The target is a ChrR-like cupin domain-containing protein from Gammaproteobacteria.

Target sequence: MTDSIAAKFPQLSSFDTSAVEWMDFEDDPNFNYPISYSIGILGACPESGTVDFLGRWAPNSYCHFHRHLGDTTSLILEGEQHTVETVNGESIHKVRRAGDYAQKPGGDVHMEYAGAEGSLVFFSMKAVDGKVFEVLANDQTVLNATLYEDFIAGKLPR

Starting minibinder sequence: MSETAKDLQMAKFFQKIMERLKEISNGNGGDSDDDDDKYSRSPIMEALQRQYDNRMKKFEKHFKRESRRNKDDDDDGDDLFKLFKRLR

All structures and effects on binding described here come from computation, and none has been measured experimentally.

## Variant 1: Pro43→Met/Ile44→Lys

Both mutations lie in the binder's second helix. Pro43 rests against the target's Gln103, and Ile44 against its Thr73, Leu75 and Phe122. The variant is expected to be a weaker binder than the starting design, which remains the baseline. It cannot be placed reliably on the target, so its contacts are unknown. A charged lysine plausibly suits this largely nonpolar patch poorly, although the methionine may also contribute.

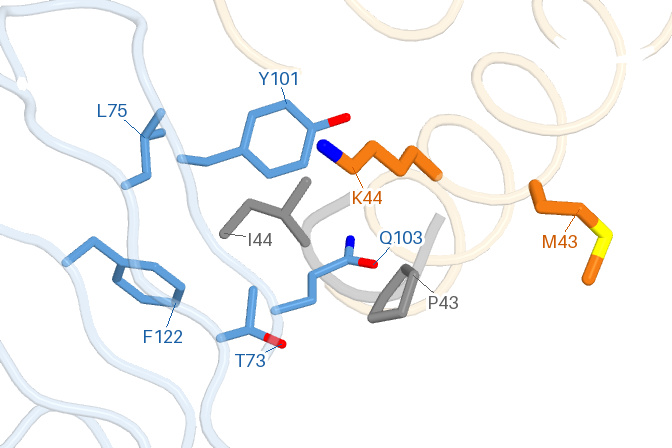
Pro43→Met/Ile44→Lys is overlaid on the baseline pose near Thr73, Leu75, Gln103 and Phe122, with old side chains gray, new ones orange and target residues blue. Throughout, dashed lines are the polar contacts of just the one model drawn; the text counts only contacts that most of the models share.

## Variant 2: Met10→Val

Met10, in the binder's first helix, lies against Ala19 and Val20 of a target loop. With valine here, predicted affinity falls, and the mutation is dropped. The model yields no dependable binding geometry. Valine is also hydrophobic, but it is shorter and less suited to a helix, so methionine's reach and flexibility may matter.

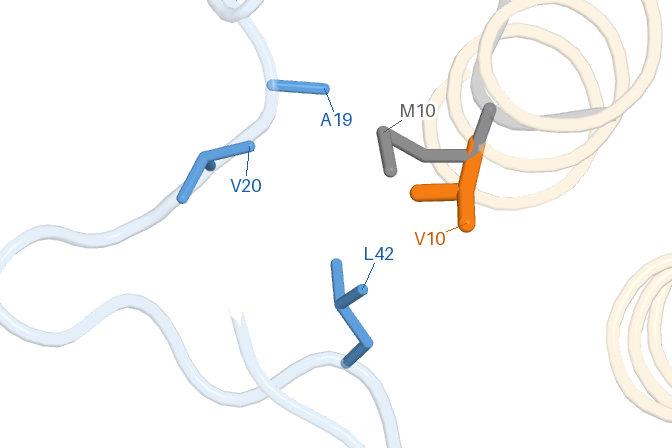
Met10→Val is shown with target Ala19, Val20 and Leu42.

## Variant 3: Ile17→Val/Gln51→Phe

Ile17, in the first helix, touches the target's Phe15 and Leu77, while Gln51, in the second, hydrogen-bonds to its Asp52. The pair is disfavored by the calculation and is not kept. The binding mode is again uncertain. Valine offers less nonpolar surface and phenylalanine cannot supply the hydrogen bond, so either change could be responsible.

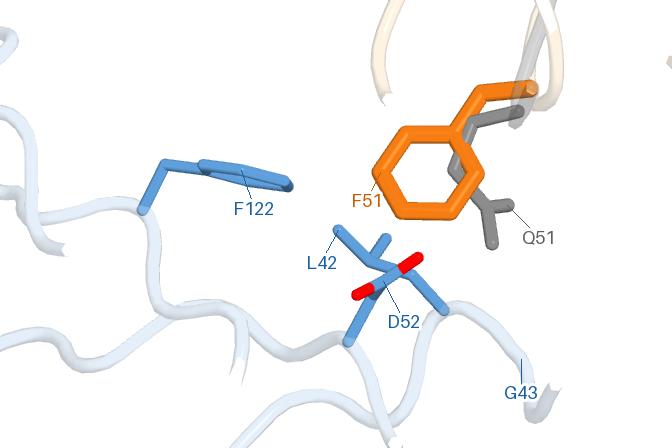
Gln51→Phe is overlaid on the baseline pose near target Leu42, Gly43, Asp52 and Phe122.

## Variant 4: Arg50→Tyr

Arg50, in the second helix, contacts the target's Cys45 and forms a salt bridge with its Asp52. Predicted affinity is essentially unchanged, and the baseline keeps arginine. Tyrosine retains the Cys45 contact without the salt bridge. Elsewhere, binder Gln51 gains target Gly43, while binder Phe13 and Lys16 lose their links to target Thr17 and Ser14, respectively. The charge pair therefore appears dispensable.

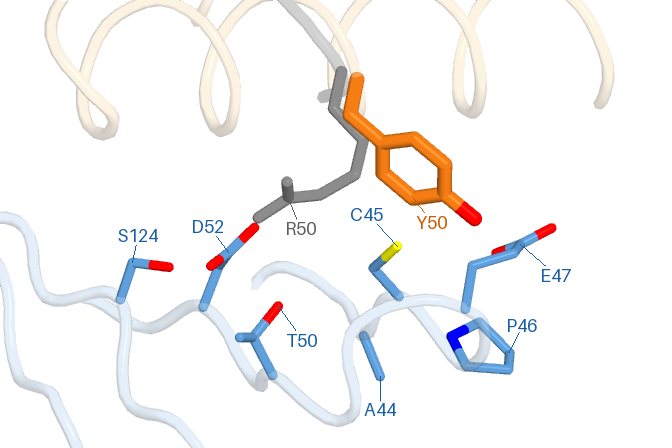
Arg50→Tyr is shown among target residues including Cys45, Thr50 and Asp52.

## Variant 5: Arg20→Met

In the first helix, Arg20 lies against the target's Phe15 and makes a salt bridge with its Glu78. The variant is predicted to bind more tightly and becomes the baseline. Methionine gives up the salt bridge but keeps Phe15 and reaches target Leu75. Binder Lys6 and Gln9 also come against target Ala19, although binder Phe13 leaves Thr17. A flexible, uncharged chain probably suits the hydrophobic surface around Phe15 and Leu75 well enough to outweigh the lost charge pair.

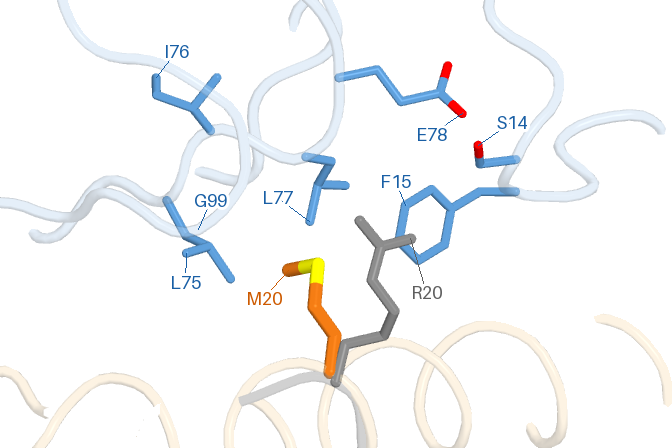
Arg20→Met is shown with target residues including Phe15, Leu75, Leu77 and Glu78.

## Variant 6: Gln51→Tyr

In the new baseline, binder Gln51 touches target Leu42 and hydrogen-bonds to Asp52. Tyrosine brings a predicted loss and is discarded. The ring only grazes Leu42 and no longer engages Asp52, and new contacts from binder Lys16 to target Ser14 and from binder Met20 to target Leu77 do not compensate. Together with variant 3, this suggests that a slender polar side chain fits here better than an aromatic one.

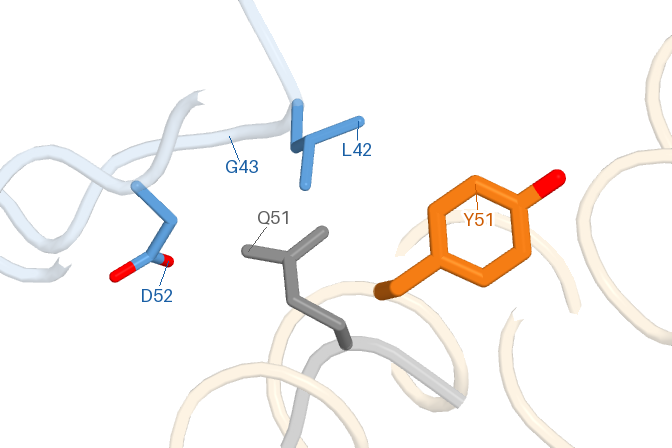
Gln51→Tyr is shown with target Leu42, Gly43 and Asp52.

## Variant 7: Ser40→Thr/Pro43→Asn

Both positions are in the second helix, where Ser40 has no persistent contact with the target and Pro43 touches its Gln103. Predicted affinity rises sharply, and both mutations join Met20 in the baseline. Thr40 settles against the target strand formed by Tyr101, Ala102 and Gln103, and Asn43 hydrogen-bonds to Gln103. Binder Met20 shifts from target Leu75 to Leu77 and Ala98, and binder Phe13 regains target Thr17.

Threonine's extra methyl group may improve the fit to the strand, while asparagine offers a polar partner that proline cannot. Removing proline could also make the helix more regular. Neither mutation is tested alone, so the credit belongs to the pair.

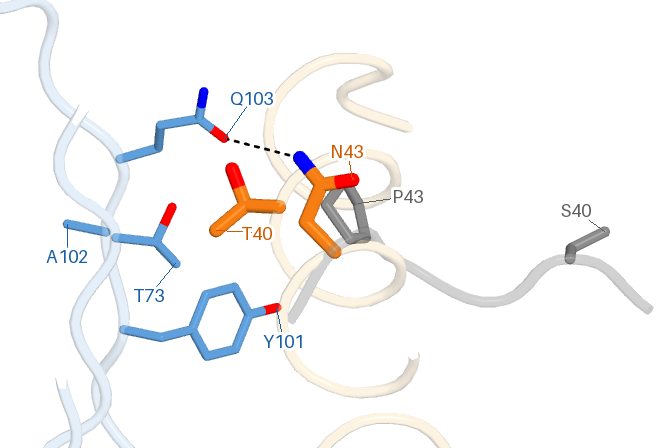
Ser40→Thr/Pro43→Asn is shown near target Thr73, Tyr101, Ala102 and Gln103, with the old binder overlaid on the new pose.

## Variant 8: Leu21→Trp

Leu21, in the first helix, now rests against the target's Tyr101. The tryptophan variant is predicted to bind more weakly and is set aside. The indole touches both Tyr101 and target Leu75, and binder Tyr39 gains target Gln103. However, binder Ile44 loses target Leu75 and Phe122, and binder Arg41 loses its hydrogen bond to Tyr101. The bulky ring probably crowds the second helix away from its own contacts.

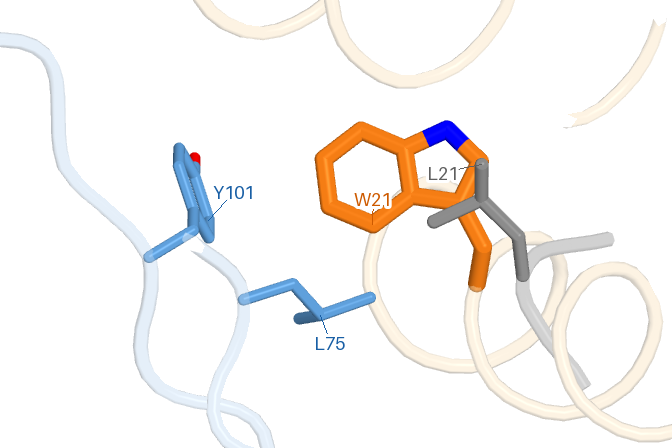
Leu21→Trp is shown with target Leu75 and Tyr101.

## Variant 9: Leu21→Phe

The same leucine, beside target Tyr101, is replaced with a smaller aromatic residue. The calculation shows no clear preference, so leucine stays. Phenylalanine also spans target Leu75 and Tyr101, and binder Arg41 again loses its hydrogen bond. Binder Met20 moves from target Leu77 and Ala98 to Leu75. Binder Ile44 keeps its contacts, which may explain why this ring is tolerated and tryptophan is not.

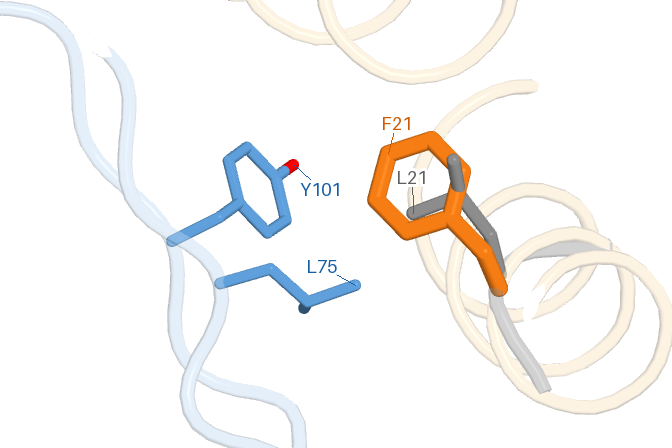
Leu21→Phe is shown with target Leu75 and Tyr101.

## Variant 10: Ile24→Gln/Asn54→Tyr

Ile24, in the first helix, covers the target's Gly99, whereas Asn54, in the second, has no lasting target contact. The result is a predicted loss, and neither mutation is carried forward. Gln24 stays against Gly99 and hydrogen-bonds to its backbone, while Tyr54 finds no steady partner. Binder Met20 trades target Leu77 and Ala98 for Leu75. The hydrogen bond may not repay the cost of burying a polar amide, but an effect of Tyr54 cannot be excluded.

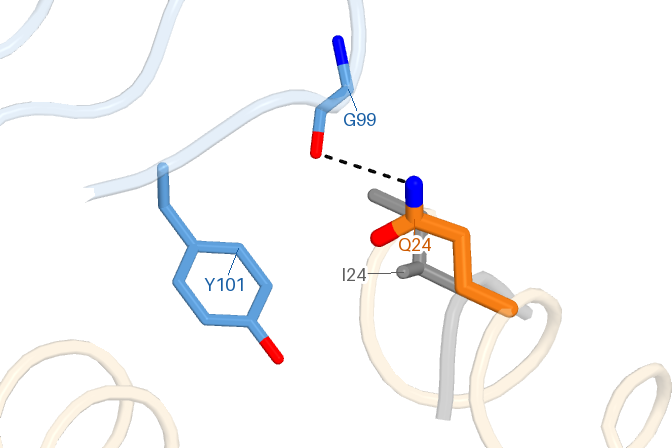
Ile24→Gln is shown with target Gly99 and Tyr101.

## Variant 11: Met10→Arg

This mutation returns to the binder methionine that lies against target Ala19 and Val20. The variant is expected to be a much weaker binder, and methionine is retained. Arginine hydrogen-bonds to the backbone of Ala19 but loses the nonpolar contact with both residues, and binder Phe13 leaves target Thr17. Since valine lacks length and arginine adds charge, the site appears to need a side chain that is both long and hydrophobic.

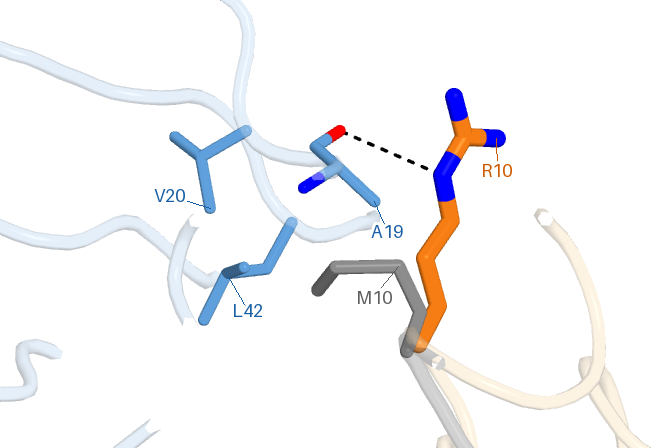
Met10→Arg is shown with target Ala19, Val20 and Leu42.

## Variant 12: Gln9→Thr/Leu21→Phe

In the first helix, Gln9 hydrogen-bonds to the target's Ser18 and touches its Ala19, while Leu21 meets its Tyr101. Predicted binding stays about level, and the baseline stands. Thr9 keeps only Ala19, Phe21 is accompanied by the same rearrangements as in variant 9, and binder Arg55 gains a hydrogen bond to the backbone of target Leu42. As Phe21 alone is also neutral, the bond to Ser18 seems to contribute little.

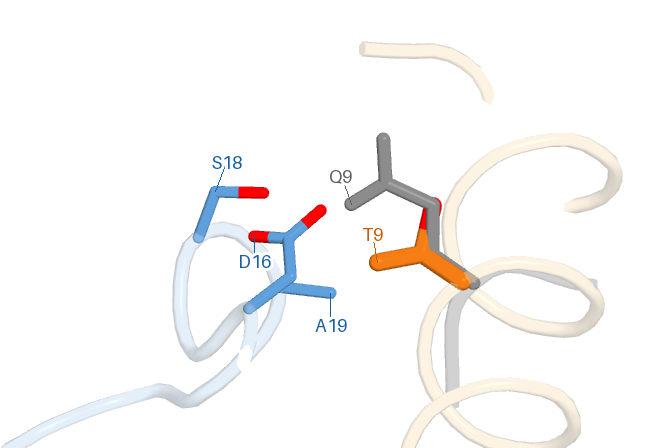
Gln9→Thr is shown with target Asp16, Ser18 and Ala19.

## Variant 13: Arg41→Lys

Arg41, in the second helix, lies along the target's Tyr101 and hydrogen-bonds to it. Lysine produces neither a predicted gain nor a loss and is not adopted. It preserves the contact without the hydrogen bond, and binder Met20 loses target Ala98. Consistent with the Phe21 variants, covering Tyr101 may matter more than bonding to it.

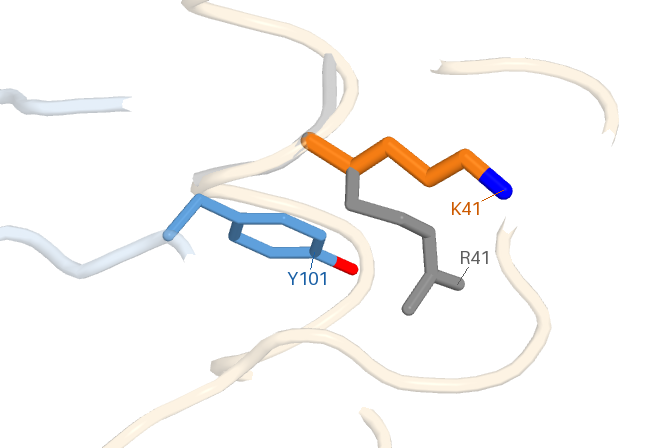
Arg41→Lys is shown with target Tyr101.

## Variant 14: Lys6→Arg

Lys6, early in the first helix, touches the target's Ala19. The variant is expected to bind about as well as the baseline, which keeps lysine. Arginine maintains the contact and adds a hydrogen bond to the Ala19 backbone. At the edge of the interface, such a bond may simply replace one made with water.

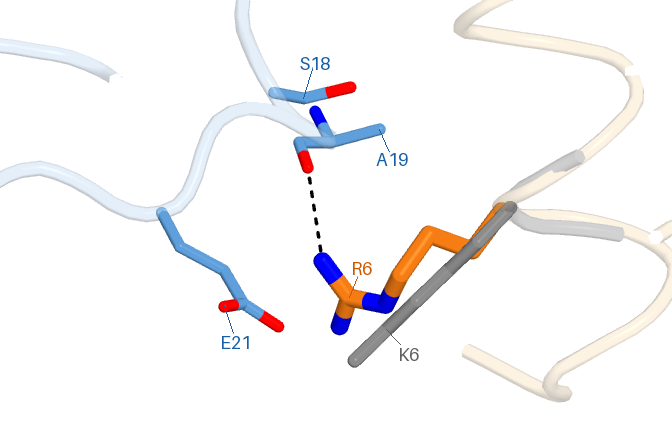
Lys6→Arg is shown with target Ser18, Ala19 and Glu21.

## Variant 15: Glu23→Gln

Glu23, in the first helix, makes no sustained contact with the target. Removing its charge leaves predicted affinity about the same, and the mutation is not kept. Glutamine does reach the target's Phe9 and Leu12, but a polar amide probably gains little from these nonpolar side chains.

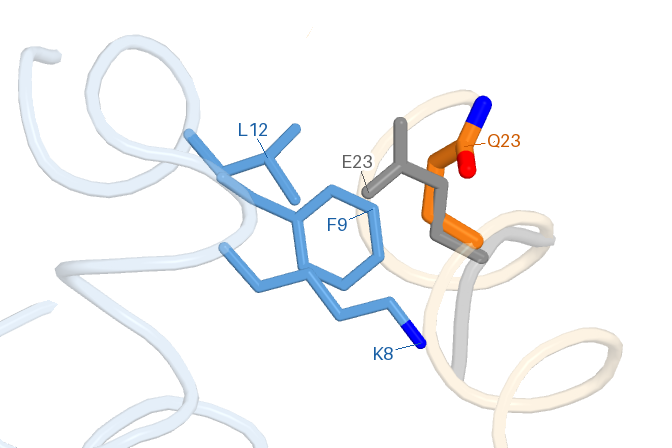
Glu23→Gln is shown with target Lys8, Phe9 and Leu12.

## Variant 16: Glu19→Trp/Asn28→Asp

Neither Glu19, in the binder's first helix, nor Asn28, in the following loop, engages the target consistently. The calculation is indifferent to the pair, and the baseline is unchanged. Neither replacement forms a steady contact, suggesting that both positions lie outside the binding surface.

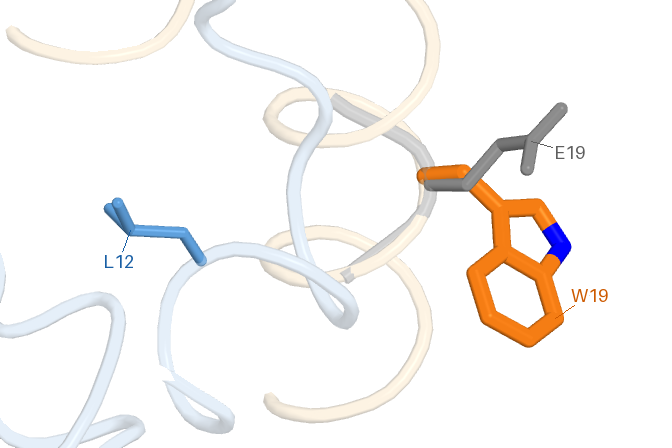
Glu19→Trp is shown with target Leu12.

## The resulting design

The best design is variant 7, which carries Arg20→Met/Ser40→Thr/Pro43→Asn. It is predicted to bind far more tightly than the starting design, and its interface is modelled with confidence.

Final sequence: MSETAKDLQMAKFFQKIMEMLKEISNGNGGDSDDDDDKYTRSNIMEALQRQYDNRMKKFEKHFKRESRRNKDDDDDGDDLFKLFKRLR

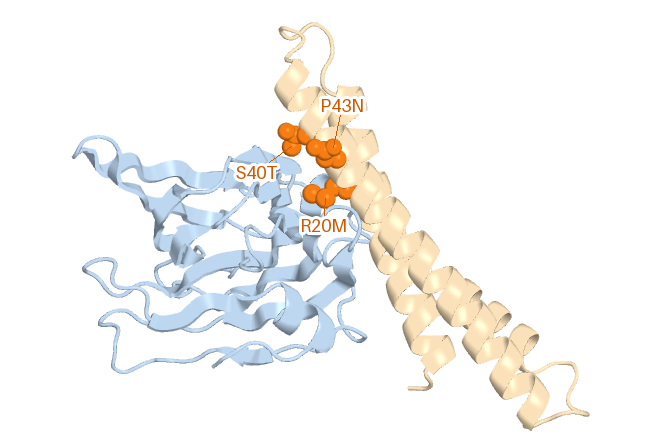
The final complex is shown with the target pale blue, the binder pale orange and the side chains that differ from the start as orange spheres.

The predictions favor a largely hydrophobic face on the binder's first helix. Position 10 does best with methionine against target Ala19 and Val20, and position 20 with methionine against target Phe15, Leu77 and Ala98. Binder Phe13, Phe14, Ile17 and Ile24 complete this face, although none is tested alone. Position 21 accepts leucine or phenylalanine beside target Tyr101.

On the second helix, the calculation favors Thr40 and Asn43 together against the target strand from Tyr101 to Gln103, and the polar Gln51 opposite target Asp52. Nonpolar Ile44 and Leu48 cover target Phe122 and appear worth preserving.

The predictions argue against a short or charged residue at binder position 10, tryptophan at 21, an aromatic ring at 51 and, less certainly, lysine at 44 or glutamine at 24. Individual polar bonds from positions 6, 9, 41 and 50 make little computed difference, so an added hydrogen bond or salt bridge is unlikely to justify sacrificing a close hydrophobic fit.